# A nanobody against a T9SS type A sorting domain

The starting nanobody sat with all three CDRs against a T9SS type A sorting domain-containing protein from Phaeodactylibacter sp. Structures and outcomes here were computed, with each swap's effect inferred from how a predicted interface scored.

Target: MEANFRYSLSRPGRVRLTIYDLAGRRVAQLHDATQLSGEHSVLWAPDGRLGKGMYFAHLQTEEGTMALKLMLK

Starting nanobody: QVQLVESGGGVVQAGGSLRLSCAASGSNADIFVMAWYRQAPGNVRRLVAAINLIFDITNYEDSVRGRFTISRDNAENTVSLQMNSLKPEDTAIYYCNVLQFYSSGDPPERSWGQGTQVTVSS

The two are predicted to dock like this:
Amino acid sequence: MEANFRYSLSRPGRVRLTIYDLAGRRVAQLHDATQLSGEHSVLWAPDGRLGKGMYFAHLQTEEGTMALKLMLK
Amino acid sequence: QVQLVESGGGVVQAGGSLRLSCAASGSNADIFVMAWYRQAPGNVRRLVAAINLIFDITNYEDSVRGRFTISRDNAENTVSLQMNSLKPEDTAIYYCNVLQFYSSGDPPERSWGQGTQVTVSS
Repeated sequence: MEANFRYSLSRPGRVRLTIYDLAGRRVAQLHDATQLSGEHSVLWAPDGRLGKGMYFAHLQTEEGTMALKLMLK
Repeated sequence: QVQLVESGGGVVQAGGSLRLSCAASGSNADIFVMAWYRQAPGNVRRLVAAINLIFDITNYEDSVRGRFTISRDNAENTVSLQMNSLKPEDTAIYYCNVLQFYSSGDPPERSWGQGTQVTVSS
């Protein structure tokens, strides 16, 4: 039911962390701000109204991007 | 700036097939999802099929599942929609849509094609 996202920044920068459905529609914006260097952790507790199934998380930083598959039960 | 080139629309008899193609070019951004939407007269634009290009995961509207297939072509950033067993209710303008991310920290961008008419006559 919950997901914890961890990442590190080597220097301060803008971070966007967004959840998308299978069609690429945005279902949550977890973070969109400048963050300091170091390790970061963002917890997502999905709204109970979200359907079960697969979602994508996209992390965008100035140092690179990463995508993950998520399964909501 | 991404440029979307759509092809494959037209007029076909019920029970027939068409293959739509959409190529995304001129982008220096990562394309995350490519999708087809359709809009029938008097209705809102609705999702038909989508493919995530990072994970090769597809999704379909229930009314087209088993009849339509979205697939990635060998050409980079090109997808096709194979439409089989077409029905008059499939008549609509079909739009290609892409969601892309920039490495520069700019917000994600959603882009639309110009649309291509599909007409299924009975």

Numbering is sequential along each chain, without an antibody scheme. CDR1 and CDR2 covered the target's strand residues Tyr20, Phe56 and Ala67 to Lys69, along with its Leu22 to Gly24 loop. CDR3 lay across target Tyr20 and His58 and hydrogen-bonded through its backbone to Arg16 and Gln60.

Each design was built on the incumbent, the best so far, and compared with it. Swapped residues are always the nanobody's, and the residues they touch are the target's.

## Around target Phe56 and Tyr20

The first design combined Asn52Ser and Pro107Leu, whose original residues rested on Phe56 and Arg16, respectively. It ranked far lower. The nanobody could not be placed reliably, so neither swap could be singled out.

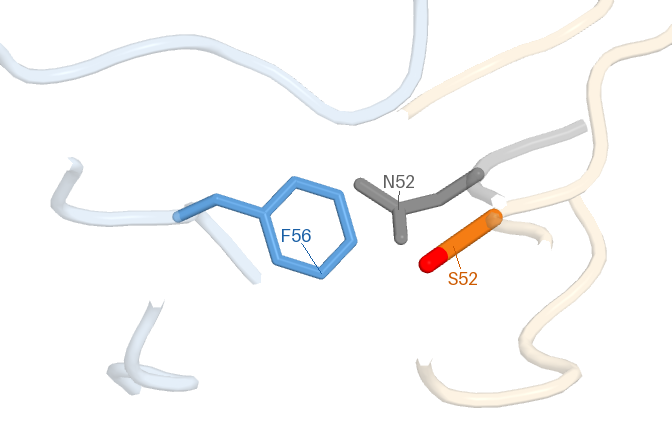
Asn52Ser beside target Phe56, with the old side chain gray, the new one orange and target residues blue. Only one of the repeated predictions is pictured each time, with dashes for its possible hydrogen bonds; the text follows the consensus of the predictions, so the two can differ.

Phe32Trp and Phe101Ser changed two rings that shared Tyr20, the first also touching Phe56 and Ala67, the second His58. The pair was computed to be strongly unfavorable. No dependable pose emerged; enlarging one ring while removing its neighbor may have spoiled the fit.

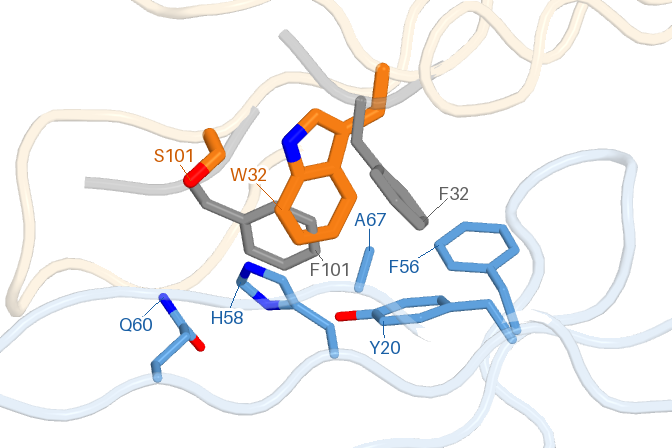
Phe32Trp and Phe101Ser with target Tyr20, Phe56, His58, Gln60 and Ala67.

Next came Phe32Leu, Asn52His, Ile57Leu and Arg110Ser. The first three originals all touched Phe56, while Arg110 hydrogen-bonded to the Gly24 backbone. This design fell far behind in the prediction. Its placement was uncertain, leaving no contacts to interpret.

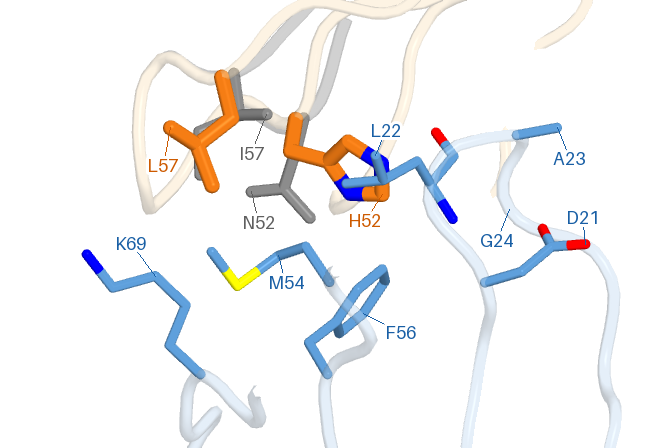
Ile57Leu and Asn52His near target Leu22, Met54, Phe56 and Lys69.

## CDR3 and the strands beneath it

Gly105Asn and Arg110Asn altered a residue whose backbone bonded to Arg16 and another that bonded to Gly24. The result was inferior by the score. Both asparagines only grazed the target, and the backbone bond from nanobody Tyr102 to Gln60 disappeared, suggesting a looser CDR3.

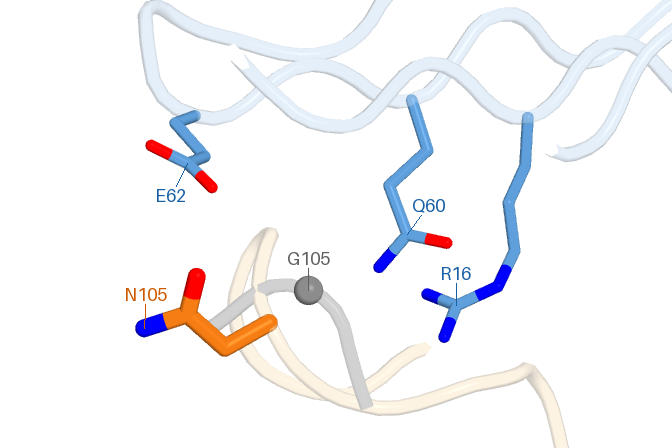
Gly105Asn with target Arg16, Gln60 and Glu62.

Asp30Lys replaced a residue that brushed Thr65, and Phe101Tyr added a hydroxyl to the ring on Tyr20 and His58. Predicted binding was improved, and this became the incumbent. Lys30 made no lasting contact, while Tyr101 lay on His58 and Thr65. Tyrosine plausibly suited those polar neighbors, although the swaps were not separated.

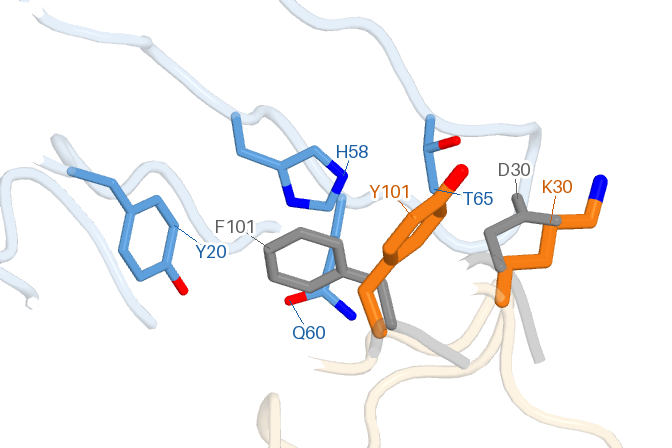
Phe101Tyr and Asp30Lys with target Tyr20, His58, Gln60 and Thr65.

## The patch from target Phe56 to Lys69

Ile57Asp put a charge where isoleucine had touched Met54, Phe56 and Lys69; Ser104Pro changed a residue just reaching Gln60. The design ranked much lower. Asp57 formed a salt bridge with Lys69 and the Pro104 backbone bonded to Gln60, but position 57 lost its other packing and nanobody Phe32 left Ala67. In this setting, the gains apparently did not cover the losses.

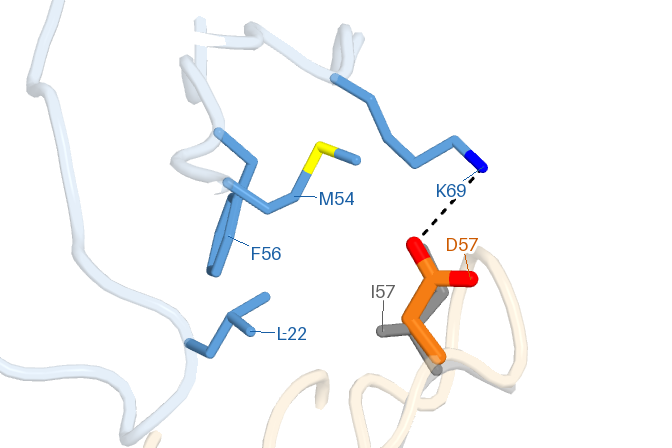
Ile57Asp with target Leu22, Met54, Phe56 and Lys69.

Phe55Ile replaced the ring spanning Phe56, Ala67, Leu68 and Lys69, while Gly105Asn revisited the position bonded to Arg16. Predicted binding was sharply reduced. The Arg16 bond survived, but Ile55 touched only Lys69, so poorer coverage of the patch was a likely contributor.

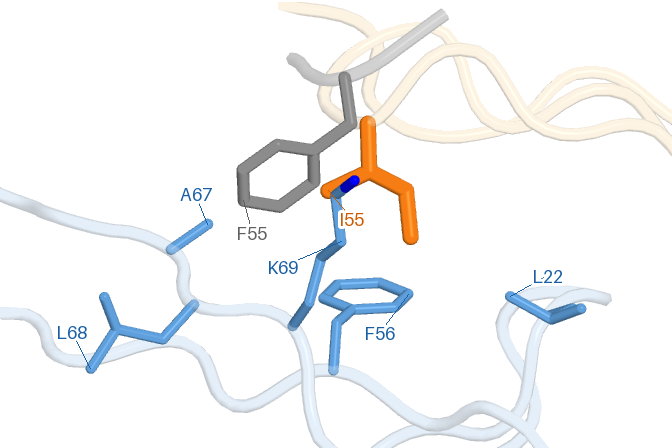
Phe55Ile with target Leu22, Phe56, Ala67, Leu68 and Lys69.

Ile57Asp and Ser104Pro returned, joined by Phe32Leu and Gly105Lys. Phe32 had been touching Tyr20, Phe56, His58 and Ala67, and Gly105 bonding to Arg16. The combination came out ahead in the prediction, and all four swaps were kept. Leu32 touched only His58, Lys105 retained its backbone bond, and the Lys69 salt bridge and Gln60 bond reappeared. Since the returning pair had fared badly alone, Leu32, Lys105 or both evidently changed the balance, perhaps by letting the loops settle differently.

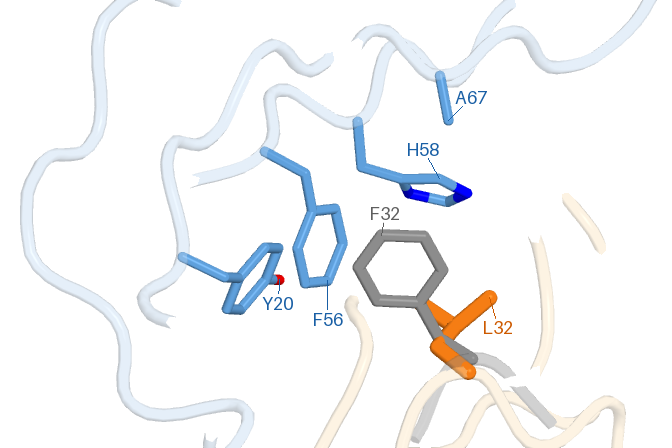
Phe32Leu with target Tyr20, Phe56, His58 and Ala67.

The next design carried Val33Ile, Phe55Leu, Lys105Ile and Pro107Ala. Val33 had touched Ala23, Gly24 and Phe56, Phe55 its usual patch, and the other two Arg16. It was far inferior by the score. Ile33 kept only Phe56, Leu55 lost Phe56, and Ala107 scarcely reached Arg16. Several small packing losses may have outweighed the new contacts, including those of Ile105 with Arg14 and Glu62.

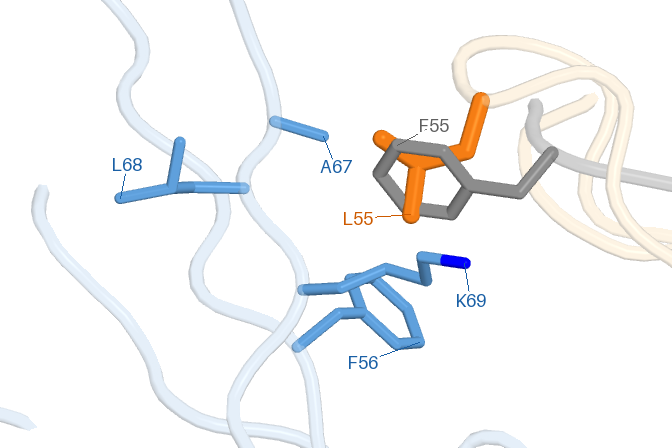
Phe55Leu with target Phe56, Ala67, Leu68 and Lys69.

Ile54Ala and Phe55Val shrank two neighbors, one on Ala67 and the other across Phe56 and Ala67 to Lys69. Predicted binding was essentially unchanged, and the incumbent stayed. Val55 kept all four partners and Ala54 met Phe56, suggesting that covering this patch did not require an aromatic ring.

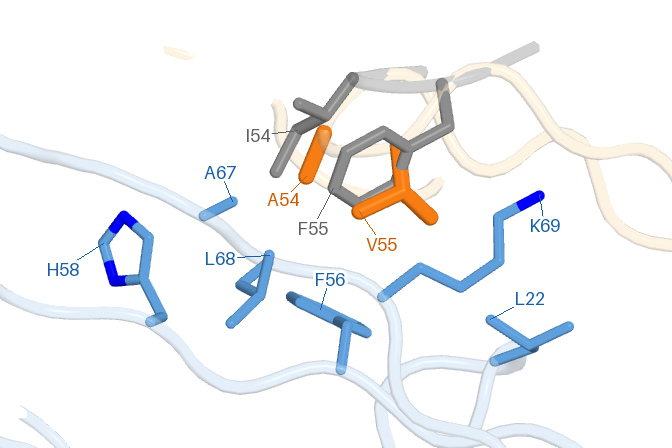
Phe55Val and Ile54Ala with target Leu22, Phe56, His58 and Ala67 to Lys69.

## The target's Ala23 loop and adjoining strands

Ala50Val, at a position skimming Leu22 and Ala23, came with Ile54Pro, Leu99Pro and Asp106Pro. Those three originals touched Ala67, Tyr20 and Gly24, and Gln60, respectively. The set was computed to be highly unfavorable. No reliable complex emerged, possibly because three prolines, each restricting the backbone and removing an amide hydrogen, distorted the loops.

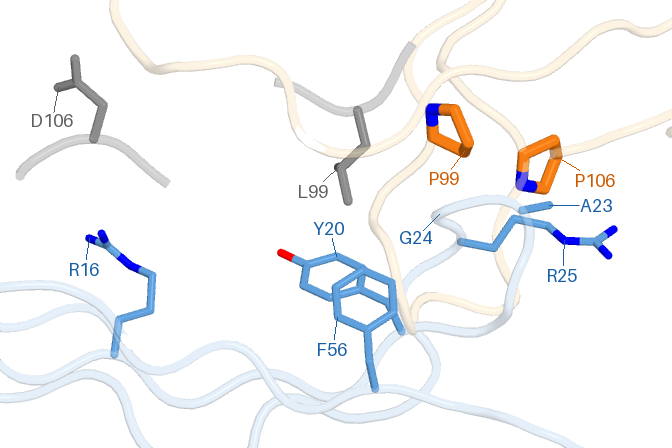
Leu99Pro and Asp106Pro, overlaid on the earlier pose, with target Arg16, Tyr20, Ala23 to Arg25 and Phe56.

Val33Ile enlarged the residue against Ala23, Gly24 and Phe56, and Ser103Gly trimmed one grazing Gln60. This ranked far below the incumbent. Ile33 lost Gly24, nanobody Phe55 lost Phe56, and the Gln60 backbone bond shifted from Pro104 to Gly103. Crowding at 33 or added flexibility at 103 could have been responsible.

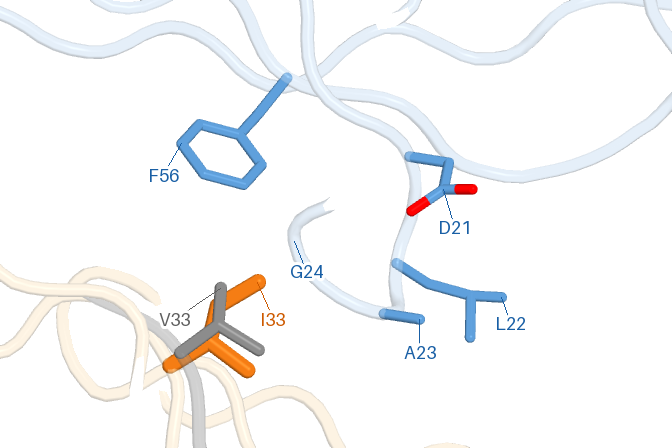
Val33Ile with target Asp21 to Gly24 and Phe56.

Asp106Gly changed a residue whose backbone bonded to Gln60, and Pro108Leu one lying on Tyr20 and Gln60. Predicted binding dropped steeply. Yet Gly106 bonded to both Arg16 and Gln60, and Leu108 added His58. Nanobody Pro107 did lose Arg16, but the contacts hardly explained so large a fall.

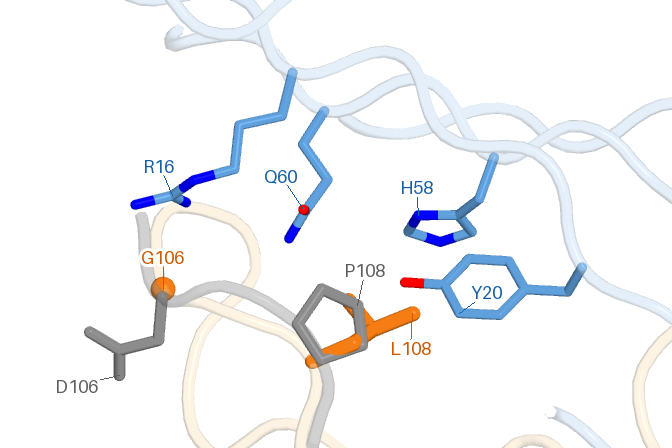
Pro108Leu and Asp106Gly with target Arg16, Tyr20, His58 and Gln60.

Val33Ile appeared again with Phe55Trp, enlarging two residues that shared Phe56. The design came out behind in the prediction. Both kept all their partners, so the contacts gave no clear reason; the extra bulk may simply have fitted less well.

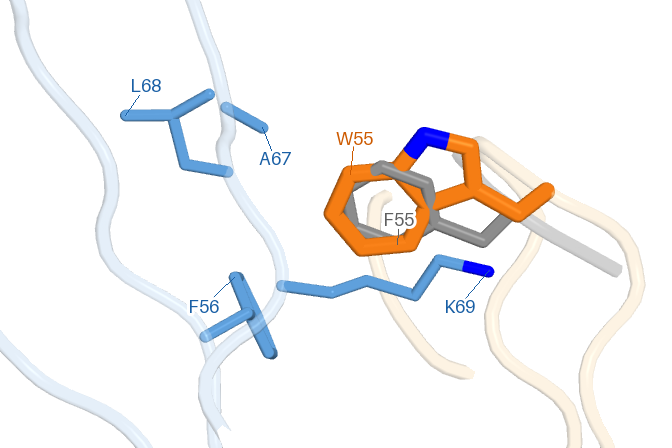
Phe55Trp with target Phe56, Ala67, Leu68 and Lys69.

Ala35Val altered a residue without steady target contact, and Arg110Phe one now lying against Arg25. The pair was markedly inferior by the score. With the pose unresolved, losing a flexible polar side chain and crowding the nanobody itself both remained possible causes.

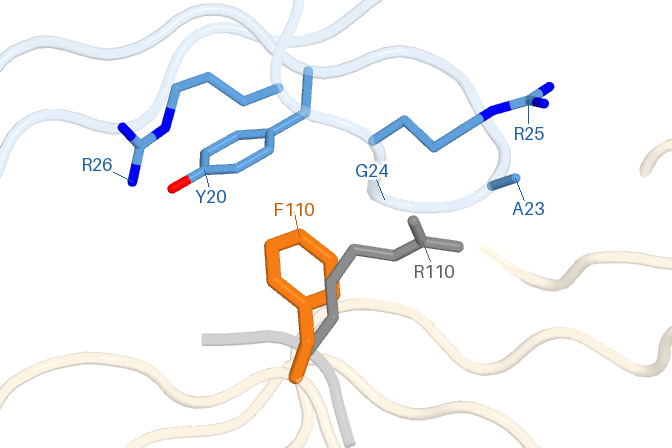
Arg110Phe, overlaid on the earlier pose, with target Tyr20 and Ala23 to Arg26.

## Around target Tyr20 and Gln60

Gln100Ser changed a residue with no persistent target contact, and Pro108Ala shrank the one on Tyr20 and Gln60. This design ranked higher and became the incumbent. Ser100 stayed off the target and Ala108 made only glancing contact, but nanobody Tyr101 and Pro104 settled on Thr65, the tyrosine adding a hydrogen bond. The benefit was probably indirect, through the shape of CDR3.

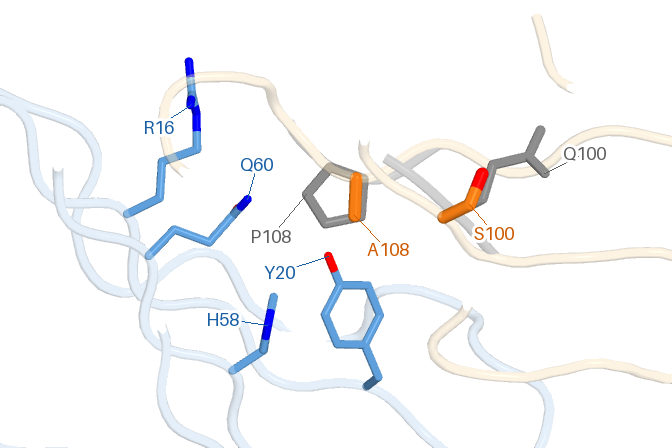
Pro108Ala and Gln100Ser with target Arg16, Tyr20, His58 and Gln60.

Phe55Thr, Asp57Ile, Asn59Gln and Leu99Ser changed the residues on the Phe56 patch, Lys69, Leu22, and Tyr20 and Gly24, respectively. Predicted binding was greatly reduced. No trustworthy pose remained, plausibly because two hydrophobic contacts turned polar while the salt bridge was removed.

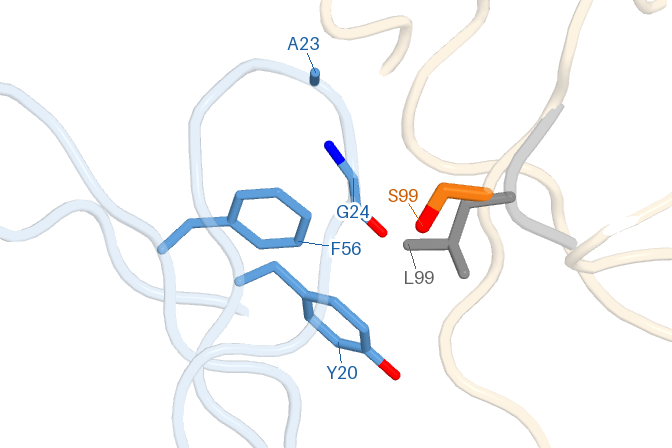
Leu99Ser, overlaid on the earlier pose, with target Tyr20, Ala23, Gly24 and Phe56.

## What this target wants

The best design carried Asp30Lys, Phe32Leu, Ile57Asp, Gln100Ser, Phe101Tyr, Ser104Pro, Gly105Lys and Pro108Ala. It ranked far above the start, with a confidently predicted interface.

Final nanobody: QVQLVESGGGVVQAGGSLRLSCAASGSNAKILVMAWYRQAPGNVRRLVAAINLIFDDTNYEDSVRGRFTISRDNAENTVSLQMNSLKPEDTAIYYCNVLSYYSPKDPAERSWGQGTQVTVSS

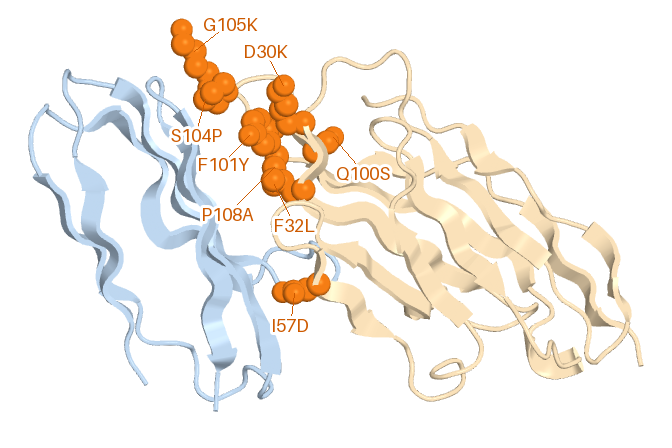
The final complex, target pale blue and nanobody pale orange, with side chains that differ from the start as orange spheres.

The predictions favored a hydrophobic center: nanobody Val33 against target Ala23, Gly24 and Phe56, Leu99 on Tyr20 and Gly24, and Phe55 across Phe56 and Ala67 to Lys69. Valine also served at 55 when paired with Ala54.

Around that center, they favored nanobody Tyr101 on target His58 and Thr65, and a CDR3 backbone bonding to Arg16 and Gln60, with Pro107 against Arg16. An acidic Asp57 opposite target Lys69 belonged to the best design, but came out ahead only once Leu32 and Lys105 were present.

The predictions argued against extra bulk at nanobody position 33, polar replacements in the center, several new prolines at once, and giving up Arg110. Each appeared only alongside other swaps, so these are cautions about combinations. Added contacts alone did not ensure a higher rank.